The binder covers a long, mostly helical surface of a Bacteroidota transcriptional regulator, where leucines, isoleucines and aromatic side chains are flanked by charged residues. It is a 63-residue minibinder that lays two helices against this surface.

Target sequence: MKAASETENSKIEPTKSELEILQVLWEYGPSSVRFVNDKLNERREINYTSTLKLMQIMAEKKILKRDESAVKHIYHVTENEEKTKHHLLKKFVDAMYNGSASKLVVQLLGNGSTTKEDVEEIRNLLNKINEE

Starting binder: MKYSKEDIEKFEETYSKLLDDVVDILIKYAGDPEKASKAFERSLIPAIIATLRVIVAAKEENN

Predicted structure:
């Protein structure tokens, strides 16, 4: 894993609305503002001007890049989808668990998110790994 | 210990789903870190189990 890439990406943290736009562009590829706006409206009401403004701001932040070679401005993501998602996962885990694997394990076992069935499955799998 | 192509593909599928879930959680629970954390923990358990199953399968094939 490249440390320089990770460091540079840590300064780009999309907001909720920016993530919604990224999801459209990840799924459908480079797209116009109209196309993105149509896709966002499948889930909630948002006018064209709001979507345009968000995408222009995202281009200014270098989260998107605008292709100005055509009459319709086509927006591209600037970073690989999986790399962006991996970065978000890392920041989420670091923020919620302060980078502590033991804190994560304690919370998984202690806050009711893990069923008895899941604990038994994990125990059984660990036993199989340790068999000689 | 070596992992088969099938085992690696199963791990990659599970990891990709976890990455998708993280994005969905950040959107759905924006501003609510407690709910976001609980949703994440529910998504993480299947990933842990899938990872352990890959390790077990690789160990049994290399036995």
């Amino acid at each position: 894993m490249k440390a320089a890439s990770e460091t540079e990406n840590s300064k780009i943290e999309p907001t909720k609305s920016e993530l919604e736009i990224l999801q459209v562009l990840w799924e459908y590829g480079p797209s116009s503002v109209r196309f993105v706006n149509d896709k966002l409206n499948e889930r909630r009401e948002i006018n064209y001007t709001s979507t345009l403004k968000l995408m222009q701001i995202m281009a200014e932040k270098k989260i998107l890049k605008r292709d100005e070679s055509a009459v319709k401005h086509i927006y591209h993501v600037t970073e690989n989808e999986e790399k962006t998602k991996h970065h978000l996962l890392k920041k989420f885990v670091d923020a919620m668990y302060n980078g502590s694997a033991s804190k994560l394990v304690v919370q998984l076992l202690g806050n009711g998110s893990t069923t008895k069935e899941d604990v038994e499955e994990i125990r059984n799998l660990l036993n199989k790994i340790n068999e000689e | 210990m070596k992992y088969s192509k099938e085992d690696i593909e199963k791990f990659e599928e599970t990891y990709s789903k976890l990455l998708d879930d993280v994005v969905d959680i950040l959107i759905k629970y924006a501003g609510d870190p407690e709910k976001a954390s609980k949703a994440f923990e529910r998504s993480l358990i299947p990933a842990i189990i899938a990872t352990l199953r890959v390790i077990v399968a690789a160990k049994e094939e290399n036995n």

All structures here are modelled, and the effects on binding are predicted from those models rather than measured. Each step mutates the current lead, meaning the best binder so far.

Step 1 is Tyr15His + Pro33Phe. In the binder's first helix, Tyr15 hydrogen-bonds to target His86 and rests against Leu89; in its second, Pro33 touches target Met96. The pair is predicted to be very damaging, and no reliable binding arrangement emerges. Histidine may lack tyrosine's reach, or phenylalanine may be too bulky, but the two effects cannot be separated.

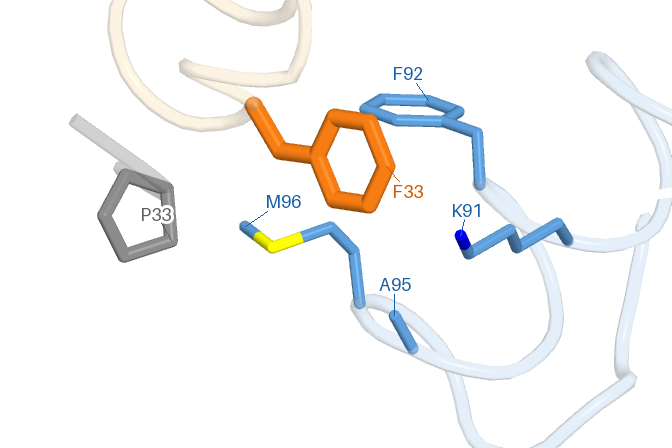
Pro33Phe near target Phe92 and Met96, with the old side chain gray, the new one orange and target residues blue. The close-ups each come from a single predicted structure, whose polar contacts are dashed; the text follows the consensus of the predictions, so the two can differ.

Step 2 is Leu19Gly + Lys59Arg. Binder Leu19 lies against target Lys85 and Leu89, while binder Lys59 hydrogen-bonds to the target backbone at Ile129 and Glu131. The variant is inferior by the score, and its placement is uncertain. Arginine keeps the charge, whereas glycine removes a hydrophobic side chain and tends to loosen helices, making it the likelier culprit.

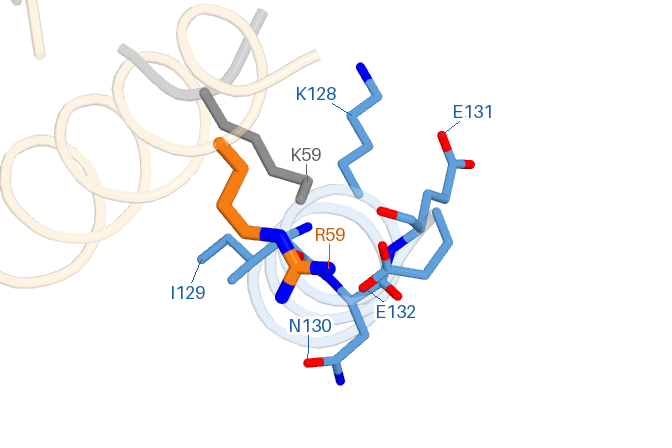
Lys59Arg, overlaid on the earlier pose, beside target Lys128, Ile129 and Glu131.

Step 3, Leu52Tyr, changes a second-helix residue nestled among target Ile122, Leu125 and Leu126. It is predicted to be harmful. The binder no longer docks convincingly, perhaps because this aliphatic patch poorly accommodates a long ring with a polar tip.

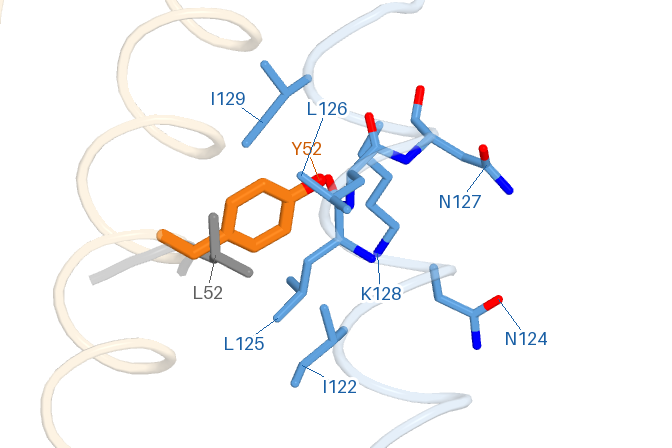
Leu52Tyr, overlaid on the earlier pose, with target Ile122, Leu125 and Leu126.

Step 4, Leu19Tyr + Ala36Tyr, replaces the leucine that meets target Lys85 and Leu89 and the alanine that meets target Phe92. The result is far inferior by the score. There is no dependable complex to inspect, though either added ring could crowd a closely fitted region.

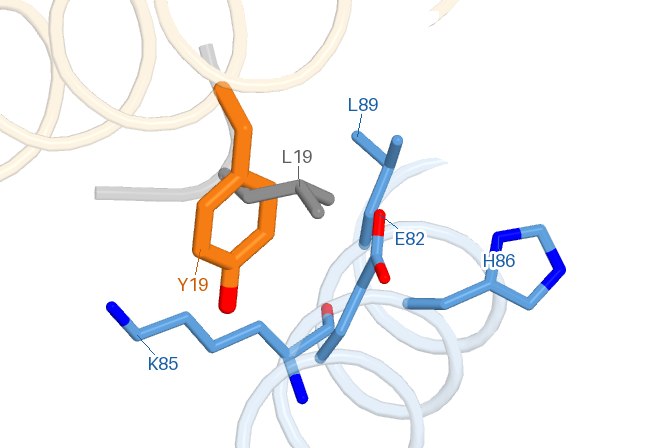
Leu19Tyr, overlaid on the earlier pose, with target Lys85, His86 and Leu89.

Step 5 is Leu19Asn + Asp20Thr. Both original residues engage target Lys85, the leucine through packing and the aspartate through a salt bridge. The combination is predicted to be very harmful, leaving the binding mode unresolved. Giving up hydrophobic surface and a complementary charge together is a plausible cause.

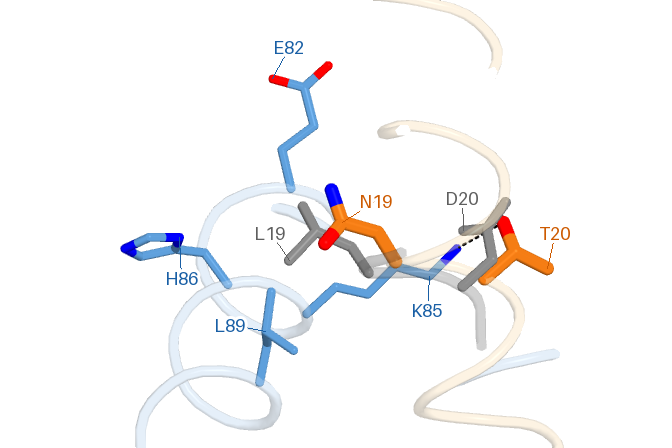
Leu19Asn + Asp20Thr near target Glu82, Lys85 and Leu89.

Step 6, Leu18Phe, alters a first-helix residue that only grazes target Leu89. It is predicted to be advantageous and becomes the current lead. The ring now packs against Leu89, probably filling space that leucine left open. That apparently outweighs losing binder Val22's contact with target Leu88 and binder Ser37's hydrogen bond to target Tyr97.

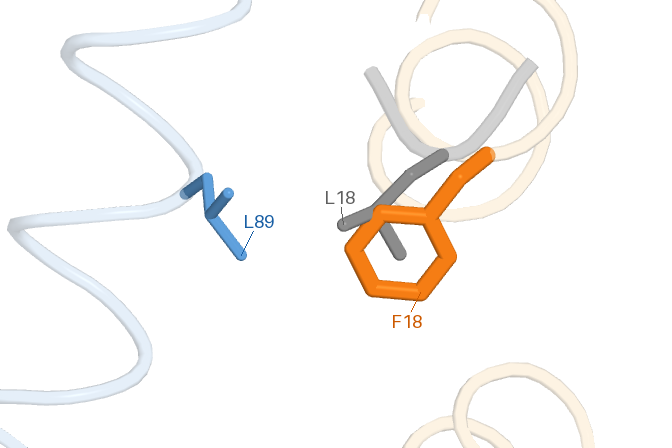
Leu18Phe beside target Leu89.

Step 7 is Ser4Thr + Pro33Glu. Binder Ser4 sits in a loop with no lasting target contact, and Pro33 touches target Met96. The pair is predicted to be damaging. Glutamate still reaches Met96, but binder Glu41 stops packing against target Tyr97. A charged side chain may suit methionine less well, although the threonine could also contribute.

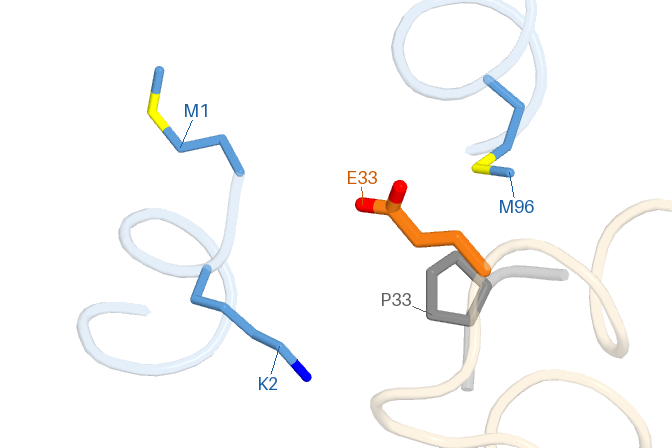
Pro33Glu with target Met1, Lys2 and Met96.

Step 8, Pro33Val, changes that same neighbour of target Met96 on its own. It is inferior by the score. Valine keeps the contact, so the contacts do not explain the decline; proline may help shape the start of the second helix.

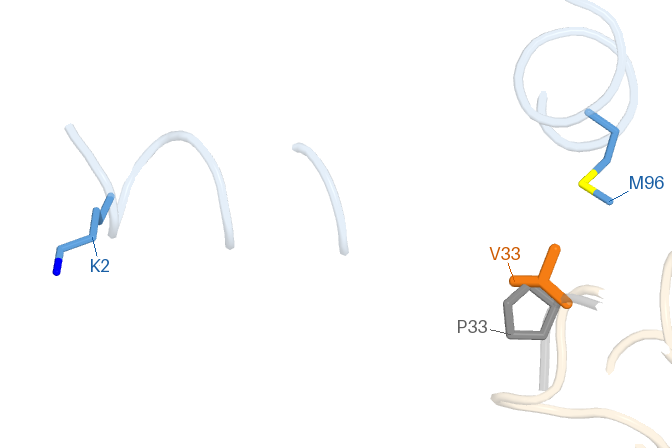
Pro33Val with target Lys2 and Met96.

Step 9 is Glu41His + Val56Phe. Binder Glu41 hydrogen-bonds to target Tyr97 and Asn111, and binder Val56 sits against target Leu125, Lys128 and Ile129. This is predicted to be very damaging. Histidine keeps the Tyr97 bond and touches target Gln107 but loses Asn111, while phenylalanine loses Leu125. Binder Phe40 and Ile49 also lose contact with target Tyr97 and Asp118, respectively, suggesting that the new rings disturb the seating of the helix.

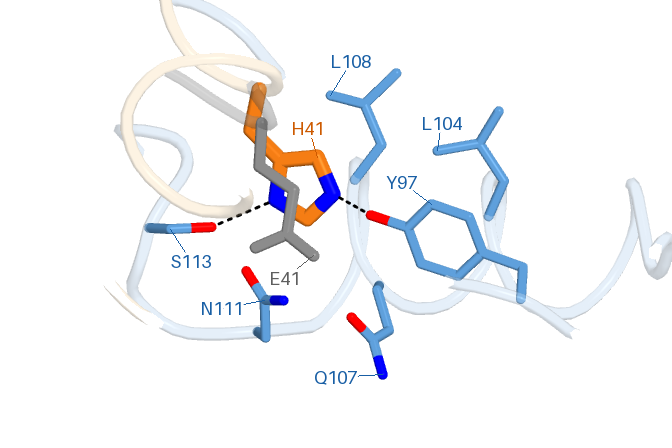
Glu41His among target Tyr97, Gln107, Leu108 and Asn111.

Step 10, Pro33Ser + Ser37Ile, replaces the proline on target Met96 and a serine that just brushes target Phe92, Met96 and Tyr97. It is predicted to be tolerated, with essentially no change, so the current lead stays. Both new residues touch Met96, while binder Glu41 loses its packing against Tyr97. The mutations may each be neutral, or they may offset one another.

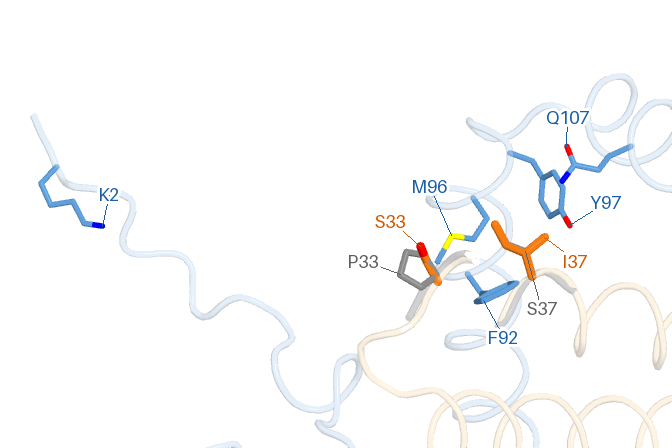
Pro33Ser + Ser37Ile near target Phe92, Met96 and Tyr97.

Step 11, Ala36Gln + Ser37Ile, changes that lightly engaged serine together with the alanine against target Phe92. The pair is predicted to be helpful, and both mutations join the current lead. Glutamine keeps the Phe92 contact and isoleucine settles against target Met96, although binder Glu41 again loses its packing against target Tyr97. Extra hydrophobic cover for Met96, with binder Pro33 retained, could explain the gain, but neither mutation is tested alone.

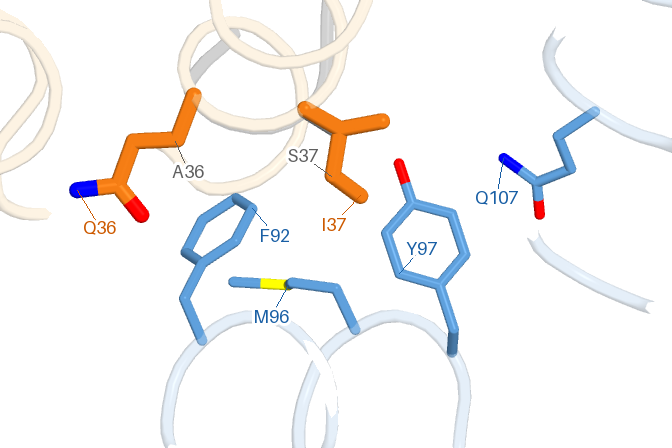
Ala36Gln + Ser37Ile near target Phe92, Met96 and Tyr97.

Step 12, Thr14Ile + Glu34Pro, changes one residue in each binder helix, neither in steady contact with the target. The variant is superior by the score, and both mutations are carried forward. The new residues make no steady contact either, so any explanation is indirect. Proline might stiffen the beginning of the second helix, or isoleucine might improve the binder's internal packing.

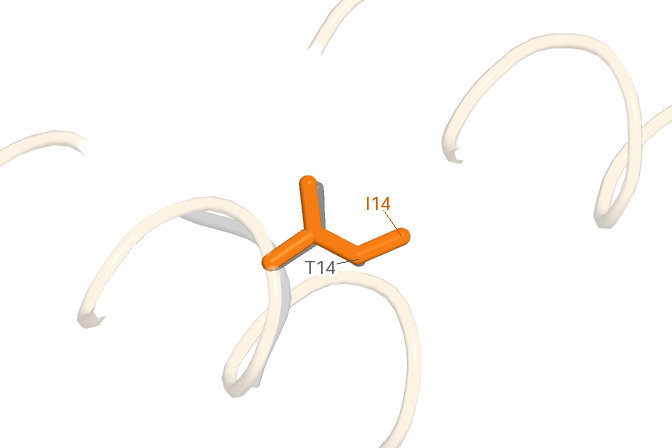
Thr14Ile, with no target residue near enough to draw.

Step 13 is Tyr15Gly + Leu44Met. Binder Tyr15 engages target His86 and Leu89, and binder Leu44 meets target Leu104 and Leu108. The pair is predicted to be severely harmful, with no trustworthy bound position. Methionine is a fairly conservative replacement, so suspicion falls mainly on removing tyrosine's ring and hydroxyl.

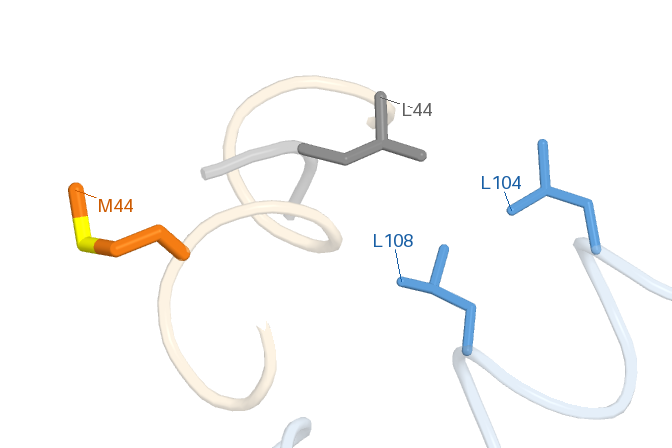
Leu44Met, overlaid on the earlier pose, with target Leu104 and Leu108.

Step 14 is Phe18Ile + Asp20Lys. Binder Phe18 covers target Leu89, while binder Asp20 pairs with target Lys85 despite lying near target Glu81. The change is predicted to be damaging. Isoleucine still touches Leu89 and binder Phe40 gains target Val93, but the new lysine only skims Lys85. The lost salt bridge, the smaller side chain at position 18, or both may be responsible.

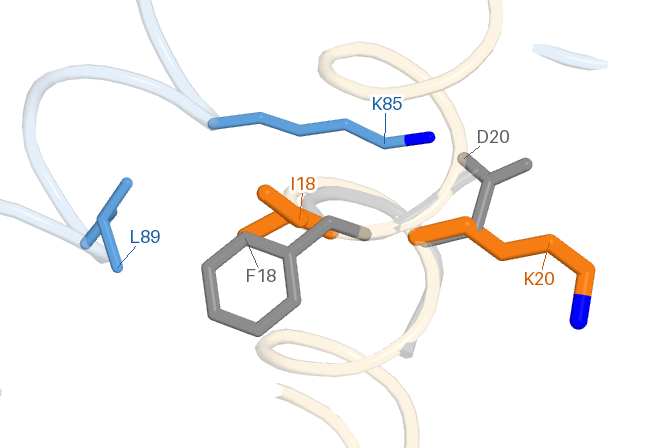
Phe18Ile + Asp20Lys beside target Lys85 and Leu89.

Step 15, Leu52Gln, returns to the leucine among target Ile122, Leu125 and Leu126. It is far inferior by the score, and the binder cannot be placed with confidence. Burying an amide among hydrocarbon side chains is probably costly. Together with the tyrosine result, this suggests that the patch prefers a compact, fully nonpolar partner.

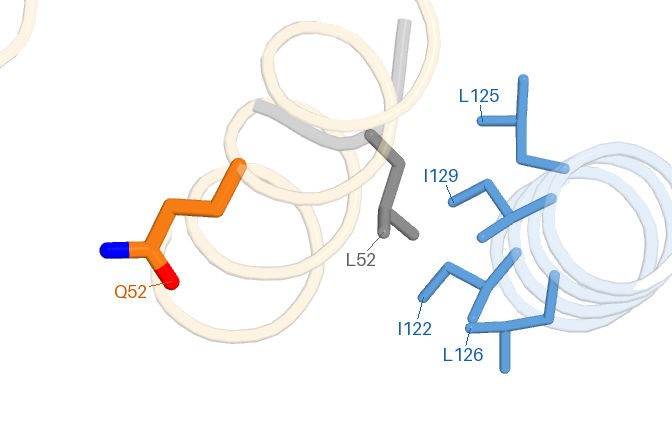
Leu52Gln, overlaid on the earlier pose, with target Ile122, Leu125 and Leu126.

Step 16 is Val23Trp + Ile45Thr. Binder Val23 fits against target Gln23, Trp26 and Lys85, and binder Ile45 against target Leu108, Thr114 and Asp118. The pair is predicted to be very damaging. Tryptophan additionally reaches target Leu19, Leu22 and Leu88, while threonine hydrogen-bonds to Thr114 but loses Leu108. Nearby, binder Asp24 loses its hydrogen bond to target Gln23, and binder Leu26 and Ile27 lose target Leu19 and Glu20, respectively. The large ring may gain its contacts by pushing its neighbours away.

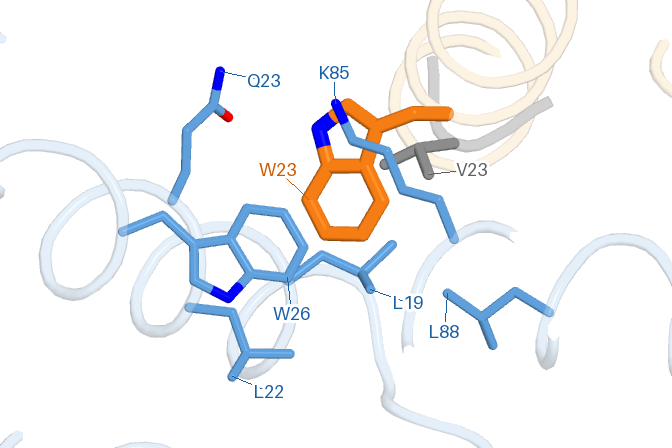
Val23Trp among target Leu19, Leu22, Gln23, Trp26 and Leu88.

Step 17 is Leu26Met + Gln36Met. Both original residues touch target Phe92, and the leucine also meets target Leu19 and Leu88. The variant is inferior by the score. The methionines keep those partners, but binder Val22 loses target Leu89 and binder Pro33 loses target Met96. Flexible replacements may subtly shift the fit between the helices.

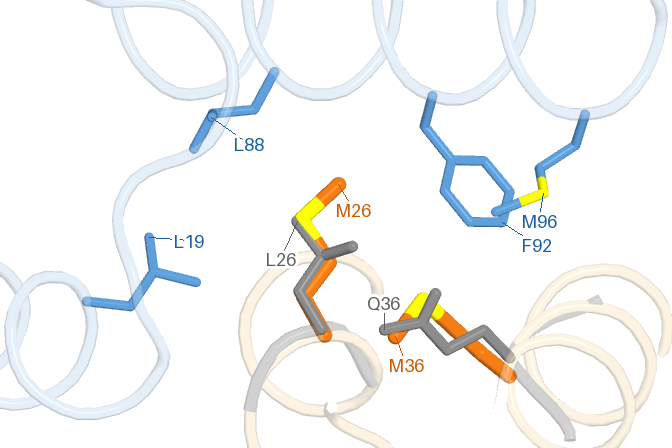
Leu26Met + Gln36Met with target Leu19, Leu88, Phe92 and Met96.

Step 18, Val23Leu, changes only the valine beside target Gln23, Trp26 and Lys85. It is predicted to be harmful. Leucine gains target Leu19 but loses Lys85, and binder Asp24, Leu26 and Ile27 give up the same contacts as in step 16. Seeing this with both larger replacements suggests that room at this position is limited.

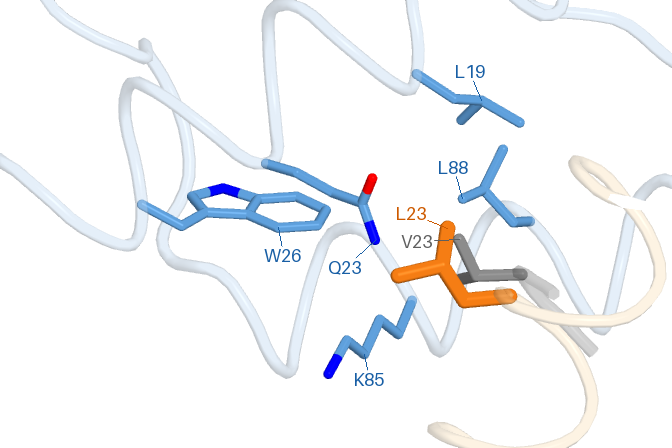
Val23Leu among target Leu19, Gln23, Trp26 and Lys85.

Step 19 is Tyr15Leu + Phe18Tyr. Both original rings lie against target Leu89, and the tyrosine hydrogen-bonds to target His86. The pair is predicted to be very harmful. The new Tyr18 keeps Leu89, but the new Leu15 loses it and only brushes His86; binder Pro33 also loses target Met96. Every variant lacking Tyr15 fares much worse, which points to its importance, although each carries a second mutation.

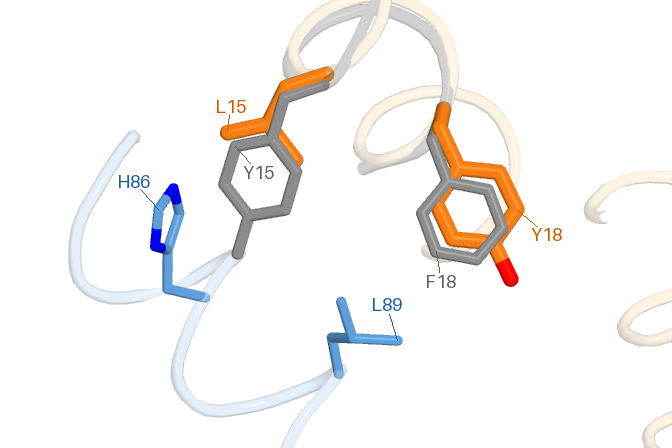
Tyr15Leu + Phe18Tyr beside target His86 and Leu89.

The best design overall is the lead from step 12, carrying Thr14Ile + Leu18Phe + Glu34Pro + Ala36Gln + Ser37Ile. It is far superior to the start by the score, and its interface is modelled with confidence.

Final binder: MKYSKEDIEKFEEIYSKFLDDVVDILIKYAGDPPKQIKAFERSLIPAIIATLRVIVAAKEENN

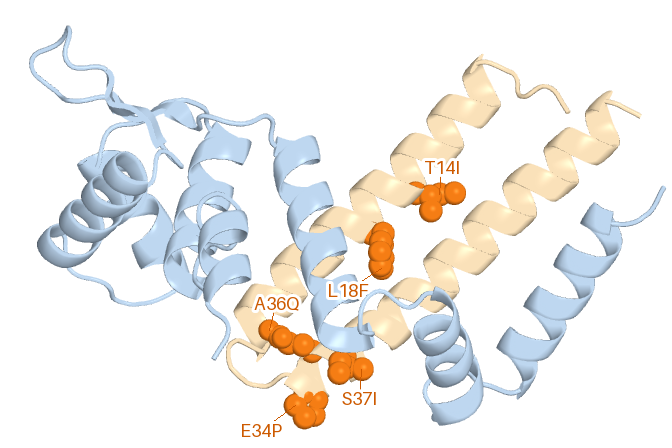
The final complex, with the target pale blue, the binder pale orange and side chains that differ from the start as orange spheres.

For this target, the predictions favor a closely fitted hydrophobic face with polar partners along its edges. On the binder's first helix, that means Tyr15, Phe18 and Leu19 around target Leu89, with the tyrosine also bonding to target His86. They favor an acidic residue at binder position 20 for target Lys85, a small valine at 23 and leucine at 26.

On the second helix, the favored design covers target Met96 and Phe92 with binder Pro33, Gln36 and Ile37, and keeps binder Glu41 for hydrogen bonds to target Tyr97 and Asn111. Aliphatic side chains at binder positions 44, 45, 52 and 56 continue the interface, with the clearest evidence for Leu52. Away from the target, binder Ile14 and Pro34 are favored as a pair.

The predictions argue against enlarging binder Val23, putting polar groups at position 52, replacing Tyr15 or Leu19, and reversing the charge at 20, though the last three warnings rest on paired mutations. Added bulk looks most promising where a side chain only just reaches a hydrophobic target residue, and risky where the fit is already close.